Shaping a Minibinder Against a Campylobacter Beta-Lactamase

A tryptophan, with its broad, flat ring, sits beside a tyrosine and an asparagine in the helical surface of our target, a beta-lactamase from Campylobacter mucosalis. The starting design, a 68-residue minibinder, lays its C-terminal loop over this spot and its second and third helices across the neighbouring surface. All structures and binding outcomes here are computed, and none is measured.

Target sequence: MRILLVCFAIFAISFGQNLDDKFRQAVRAFNDANCTEAAKIYEELVEKGHIEAIYNYAWMREKASCVEGDYKDAISLYERAIKEGDDRIKALASYRMGLLFATGRGVEQNVTQAKEFWQTSENLGYAQASYSLGMLYYQGMDGKKDENIAREYFKKACQSGVKQACVFSEKIGK

Starting binder: MTEEERAVMREMARVERNTEDPERLLAVARRHFPDDPVSYAAYVFLAYSDLQRDRARGRRSPLDRDAA

The predicted pose of the binder on its target:
Amino acid sequence: MRILLVCFAIFAISFGQNLDDKFRQAVRAFNDANCTEAAKIYEELVEKGHIEAIYNYAWMREKASCVEGDYKDAISLYERAIKEGDDRIKALASYRMGLLFATGRGVEQNVTQAKEFWQTSENLGYAQASYSLGMLYYQGMDGKKDENIAREYFKKACQSGVKQACVFSEKIGK
Amino acid sequence: MTEEERAVMREMARVERNTEDPERLLAVARRHFPDDPVSYAAYVFLAYSDLQRDRARGRRSPLDRDAA
């Protein structure tokens, strides 16, 4: 009876923690440059729908980090993270999608799509998206230069800890 | 990323050693693309900024539950 109770406890703990333990293992493997192990565990976690792993693996595919780069696969994974993730994951993945559309990586360059993704990310509170929207209006990336709107976005990004945005928010309009 | 973009980012890295003003880095991009729609220089600058954030993170995963 004691052995059976320990086996049930180990099984229940292992079942509930299995994907999260594997996620931590994948992160450590990546951080330690153990790329073969990291890629193997991430591919399993992605197949099993672990959302944080989907985001990290998308980033690895975008950056060609530990795995062969593939912008189109990264985009598909970011889209899945946006659809299924919580607000934090949605904000991060939307920011990445905005940059990919702005730079034309894996997709044809499309500043309108980039702006929409950054607006989504900014509405969810991601400071880097505020910085990118500030730059969009400062340089007129969508054809509409507006230094007043740019300054507001740079100020918001600055207040959220994006130091480079502070410089722009102080200089615009002077 | 094109070879021209890589060359611009290498120049940005050299300029960054001598200034904390991000507008000087943006100016590097604008000098290399003077006849381009204004958007190209700006997104090269944003891509450089993203790369520098990756470098500042070092070898750490973007999502790491143990990072505090």

Mutations are always in the binder. Each mutant is made from, and compared with, the current lead, which at first is the starting design.

We begin with Val8Ala, Gln52Arg and Ser61Ala. Val8 and Gln52 have no lasting contact with the target, while the loop residue Ser61 touches target Val27 and hydrogen bonds to Asn31 through side chain and backbone. Together, the changes decrease predicted affinity. Ala61 keeps the backbone bond and adds target Phe30, and Arg52 grazes target Gln164, but binder Arg30 loses its hydrogen bond to target Gln139. No single mutation can be blamed.

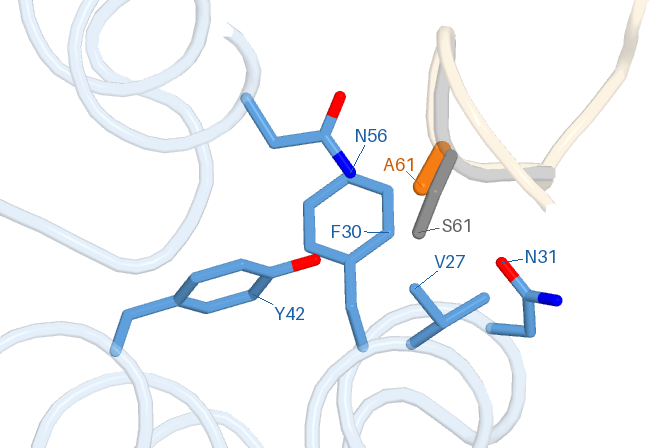
Ser61Ala near target Val27, Phe30 and Asn31, with the old side chain gray, the new one orange and target residues blue. Dashes in these pictures mark polar contacts in a single prediction; only those that persist from model to model count as bonds in the text.

The next mutant combines Gln52Arg and Ser61Ala with Arg17Lys, at a first-helix position with no stable target contact. Predicted affinity rises, and this becomes the current lead. Ala61 and Arg52 behave as before, and Lys17 stays off the target. The two mutants differ only at positions 8 and 17, so direct contacts do not explain their opposite outcomes.

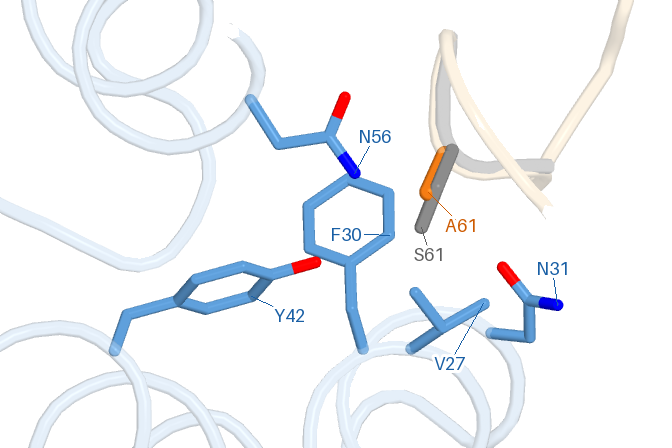
Ser61Ala with target Val27, Phe30 and Asn31.

Pro62Leu replaces the loop proline that rests against target Tyr55, Asn56 and Trp59. The predicted outcome is a large loss, and no reliable bound arrangement emerges. Proline restricts the backbone and offers a compact ring to aromatic neighbours, and leucine probably reproduces neither property.

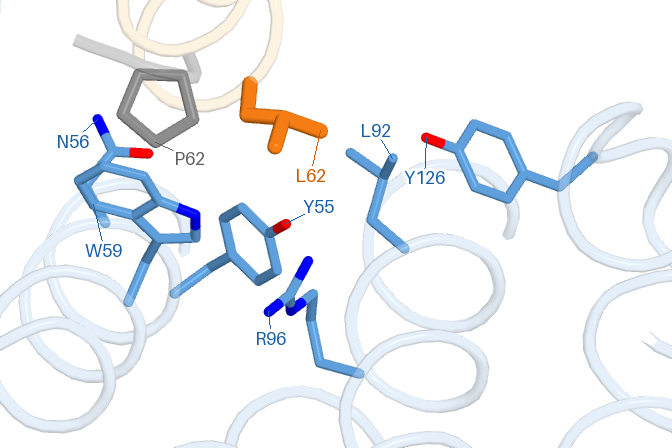
Pro62Leu beside target Tyr55, Asn56 and Trp59.

Pro22Thr alters a proline in the second helix that touches target Gln164, Val167 and Phe168. In the model, it appears to impair binding. Thr22 hydrogen bonds to target Tyr138, but the proline's contacts go, along with the salt bridge from binder Asp21 to target Lys171 and the hydrogen bond from binder Glu23 to Tyr138. The proline may position both neighbours.

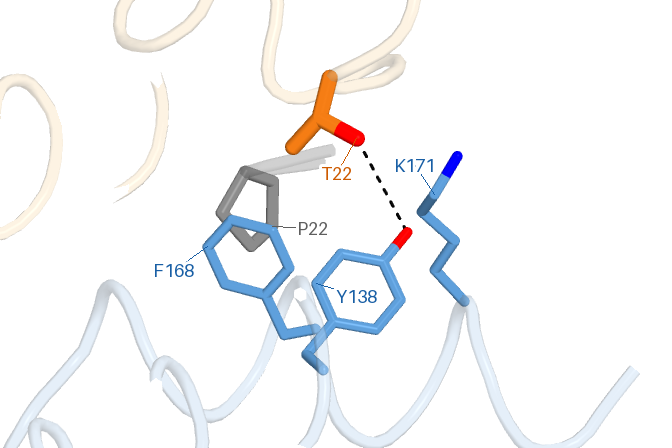
Pro22Thr with target Tyr138, Phe168 and Lys171, the old binder overlaid on the new pose.

Phe45Arg changes a third-helix ring lying among target Tyr131, Met135 and Phe168. Think of it as a major downgrade to predicted binding. Arg45 still reaches Met135 and Phe168 but loses Tyr131, and binder Pro22 parts from target Gln164 and Val167. A flexible, charged side chain seems a poor fit for this largely nonpolar patch.

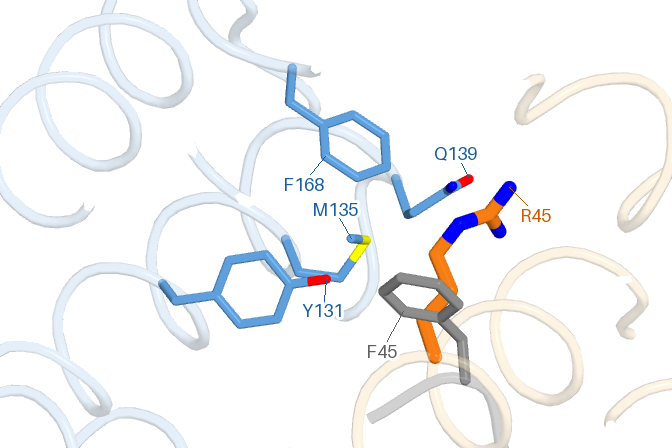
Phe45Arg among target Tyr131, Met135 and Phe168.

Leu63Gly removes a loop side chain that contacts target Glu52, Tyr55 and Asn56, at a position whose backbone hydrogen bonds to Asn56. If it were made, binding would be expected to suffer severely. The model finds no convincing placement for the binder. Glycine likely both empties the space leucine fills and loosens the loop.

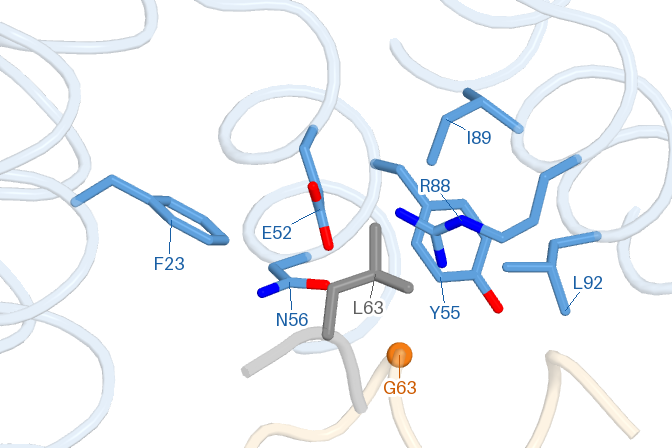
Leu63Gly near target Glu52, Tyr55 and Asn56.

Asp50Glu, Asp54Ala and Arg65Tyr come together. On the third helix, Asp50 forms salt bridges with target Lys63 and Arg96 and touches Leu99, while Asp54 also pairs with Lys63. In the loop, Arg65 pairs with target Asp20 and Glu52 and touches Phe23. The changes sharply decrease predicted affinity, and the binder shifts on the target. Glu50 keeps the salt bridges but leaves Leu99, Ala54 loses contact, and Tyr65 hydrogen bonds to target Asp20, His50 and Glu52. Weaker anchoring at target Lys63 may contribute, though this mutant cannot separate the causes.

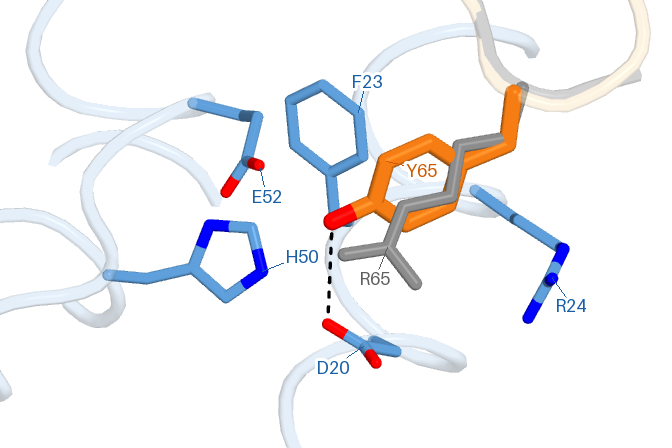
Arg65Tyr with target Asp20, Phe23, His50 and Glu52.

Now consider Arg53Ala, Arg60Glu and Asp64Asn. Arg53 hydrogen bonds to target Tyr126 and leans on Gln128, Arg60 skims Phe30 and Asn31, and Asp64 touches Val27 and hydrogen bonds to Asn31. With the binder so modified, predicted affinity falls. Ala53 no longer reaches the target, Glu60 remains peripheral, and Asn64 keeps only the Val27 contact. The missing hydrogen bonds are a plausible shared cause.

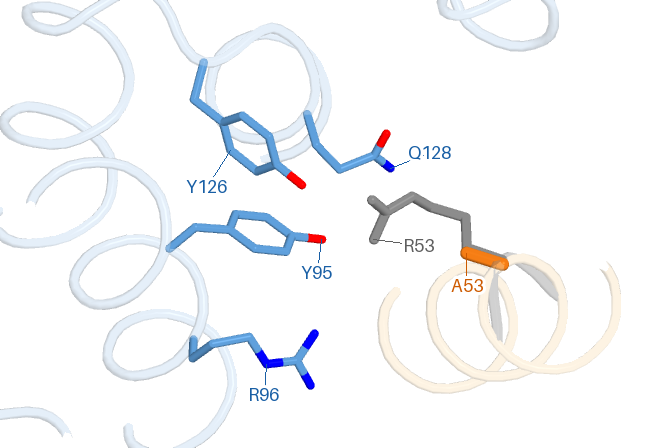
Arg53Ala near target Arg96, Tyr126 and Gln128.

Another mutant carries Glu23Gln, Tyr43Phe and Asp50His. Glu23 hydrogen bonds to target Tyr138 and touches Phe168, Tyr43 meets Ala102, Gln109 and Met141, and Asp50 pairs with Lys63 and Arg96. The computed result is a heavy loss, with no trustworthy model of the complex. Removing the negative charge between two basic target residues is a reasonable suspect, but the other mutations may matter too.

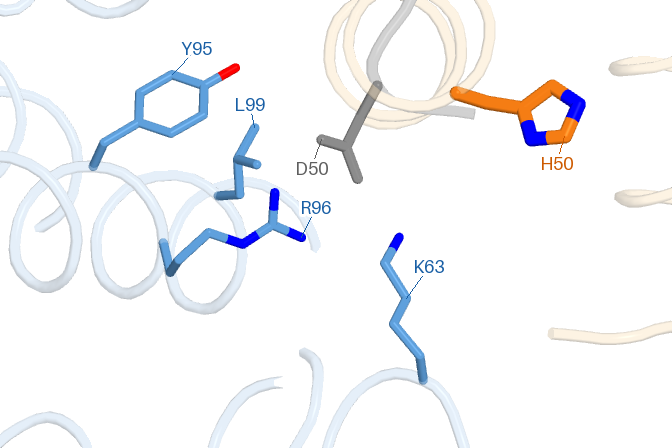
Asp50His with target Lys63, Arg96 and Leu99.

Asp66Leu replaces a loop residue that, in the current lead, forms a salt bridge with target Arg24. It appears to have little effect on predicted binding and is not kept. Leu66 settles against target Asp20, Phe23 and Glu52, while binder Arg59 loses target Phe30 and binder Asp64 loses target Val27. The gains and losses seem to cancel.

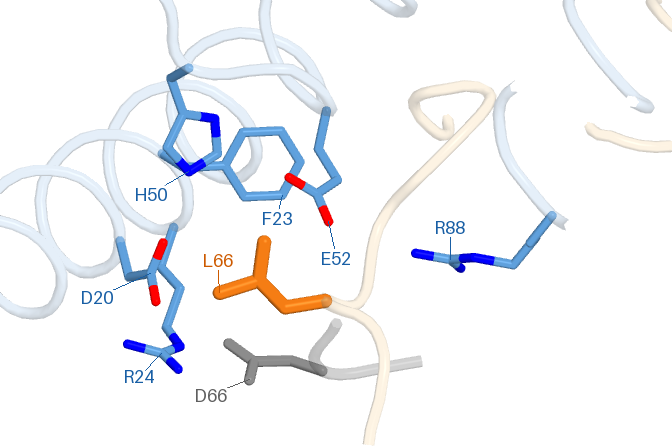
Asp66Leu near target Asp20, Phe23, Arg24 and Glu52, the old binder overlaid on the new pose.

Arg65Tyr now returns alone, replacing the arginine that pairs with target Asp20 and Glu52 but lies near the like-charged Arg24. Think of it as a neutral mutation for predicted binding, which leaves the current lead in place. Tyr65 hydrogen bonds to target Asp20, His50 and Glu52 and rests against Phe23 and Arg24, apparently making up for the lost salt bridges. The earlier large loss therefore probably involves Asp50Glu, Asp54Ala or both.

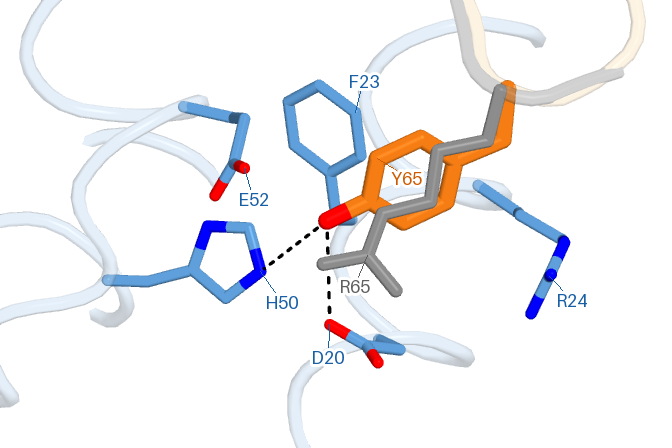
Arg65Tyr among target Asp20, Arg24, His50 and Glu52.

Leu63Thr revisits the leucine beside target Glu52, Tyr55 and Asn56. If it were made, binding would probably be compromised, according to the model. Thr63 keeps the backbone bond to Asn56 and adds a hydrogen bond to Glu52, but binder Arg65 loses target Asp20 and Phe23. Threonine costs less than glycine, which suggests that it partly supplies the bulk the loop needs.

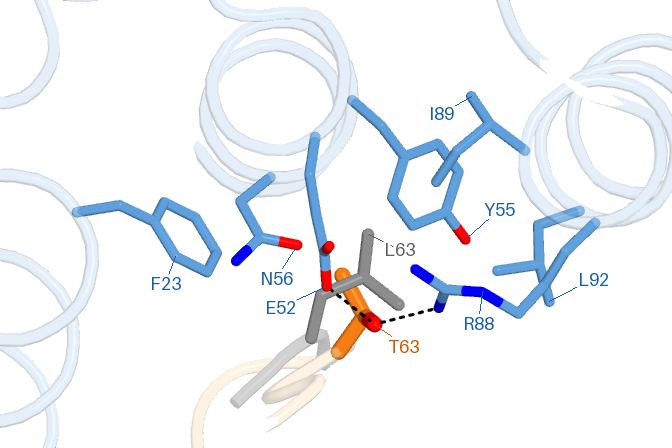
Leu63Thr with target Glu52, Tyr55 and Asn56.

Tyr43Val, Leu46His and Asp66Glu are made together. Tyr43 touches target Ala102, Gln109 and Met141, Leu46 nestles among Trp118, Ser132, Met135 and Met141, and Asp66 pairs with Arg24. The changes decrease predicted affinity, and the binder shifts. Val43 loses contact, His46 meets only target Leu99, and Glu66 pairs with target Arg28 instead. Poorer nonpolar packing along the third helix is a likely explanation, although no mutation is isolated.

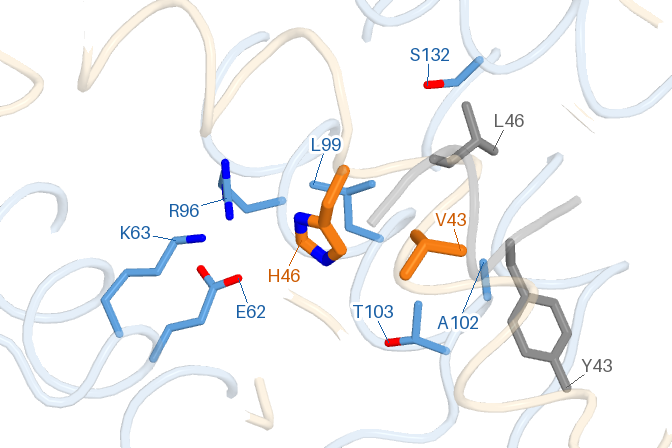
Leu46His and Tyr43Val near target Leu99, Ala102, Thr103 and Ser132.

Pro22Phe puts an aromatic ring in place of the proline against target Gln164, Val167 and Phe168. Predicted affinity falls. Phe22 finds no lasting partner, and, as with threonine, binder Asp21 and Glu23 lose their bonds to target Lys171 and Tyr138. Nonpolar character alone does not seem sufficient here.

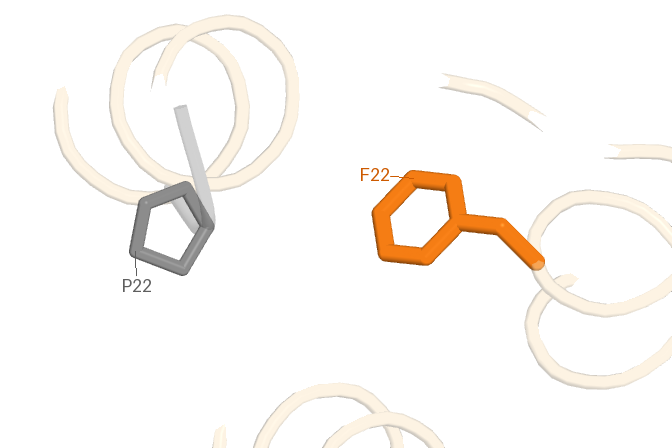
Pro22Phe, the old binder overlaid on the new pose, with no target residue near enough to draw.

Next come Glu5Gln, Leu63Val and Asp64Ser. Glu5 only brushes target Arg105, Leu63 contacts Glu52, Tyr55 and Asn56, and Asp64 touches Val27 and hydrogen bonds to Asn31. The predicted outcome is a loss. Gln5 stays marginal, Val63 keeps the backbone bond and reaches target Ile89, and Ser64 gives up the bond to Asn31. A shorter side chain at 63 and the lost bond at 64 could each contribute.

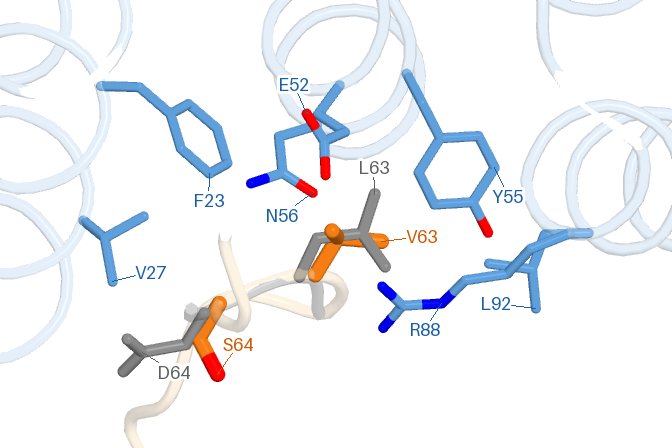
Leu63Val and Asp64Ser with target Val27, Glu52, Tyr55 and Asn56.

Ser39Glu changes a residue early in the third helix that touches target Met141. It appears to leave predicted binding about the same and is not carried forward. Glu39 keeps that contact but finds no partner for its charge, so the position may tolerate different polar side chains.

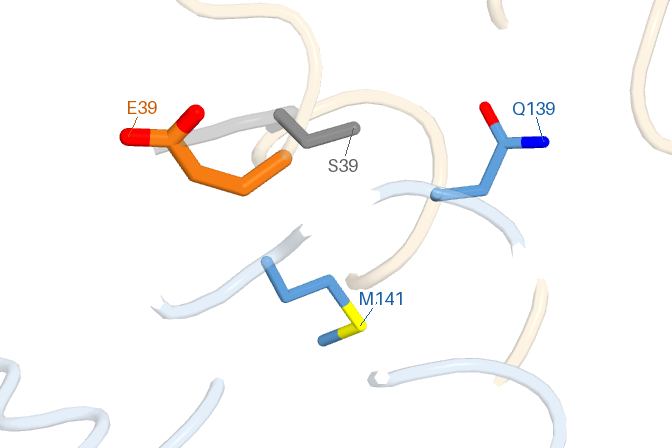
Ser39Glu near target Gln139 and Met141.

Tyr40Lys alters the adjacent residue, which has no persistent target contact. Think of it as an upgrade to predicted binding, and the mutant becomes the current lead. Lys40 also stays off the target, but the backbones of binder Pro37 and Val38 now hydrogen bond to target Gln139, and Val38 touches Gly140. Meanwhile, binder Ser39 and Tyr43 leave target Met141. The benefit is presumably indirect, through a reseating of the start of this helix.

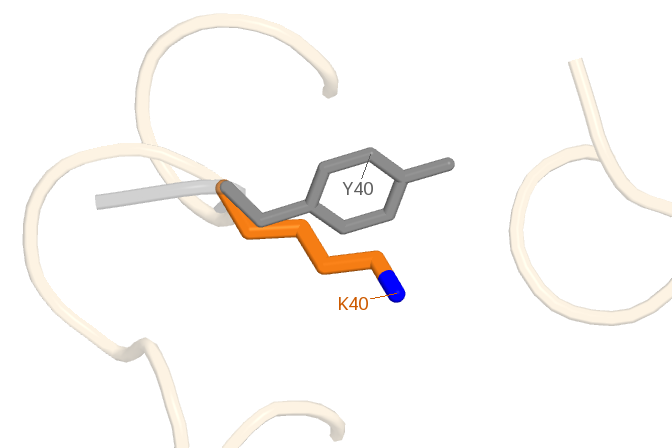
Tyr40Lys, with no target residue near enough to draw.

Pro22Arg places a long, charged side chain where proline meets target Gln164, Val167 and Phe168. If it were made, binding would be expected to weaken. Arg22 makes no stable contact, and binder Glu11 takes over target Tyr138 and Lys171 from binder Glu23 and Asp21. Polar, aromatic and charged replacements all disrupt the same bonds, suggesting that proline's shape is what matters.

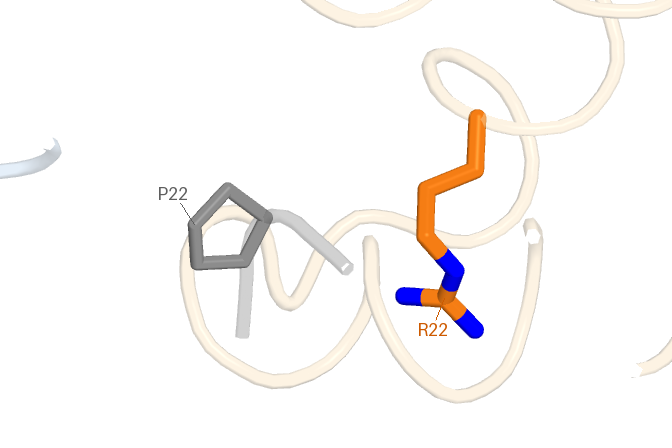
Pro22Arg, the old binder overlaid on the new pose, with no target residue near enough to draw.

The best design overall carries Arg17Lys, Tyr40Lys, Gln52Arg and Ser61Ala, and is predicted to bind far better than the starting design. In its confidently modelled interface, Arg52 hydrogen bonds to target Gln164.

Final binder: MTEEERAVMREMARVEKNTEDPERLLAVARRHFPDDPVSKAAYVFLAYSDLRRDRARGRRAPLDRDAA

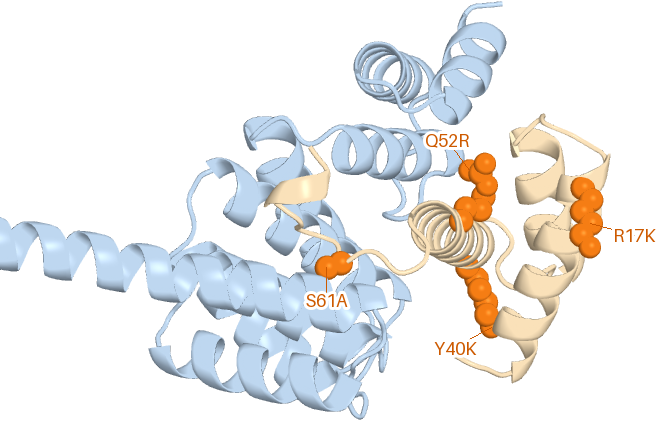
The final complex, with the target pale blue, the binder pale orange and the side chains that differ from the start as orange spheres.

The predictions favor a binder that holds this target with both its helices and its loop. The clearest preferences are proline at 22 against target Val167 and Phe168, phenylalanine at 45 among target Tyr131, Met135 and Phe168, and proline at 62 followed by leucine at 63 over target Tyr55, Asn56 and Trp59. Combined mutants give less certain support to nonpolar bulk at 43 and 46, aspartates at 50 and 54 facing target Lys63 and Arg96, and hydrogen bonding from binder Arg53 and Asp64.

Binder positions 39, 65 and 66 tolerate the substitutions tried, and lysine is favored over tyrosine at 40 despite making no direct contact. The predictions argue against replacing either interface proline, putting a positive charge at 45, shrinking Leu63, or stripping acidic side chains from opposite the target's basic patch.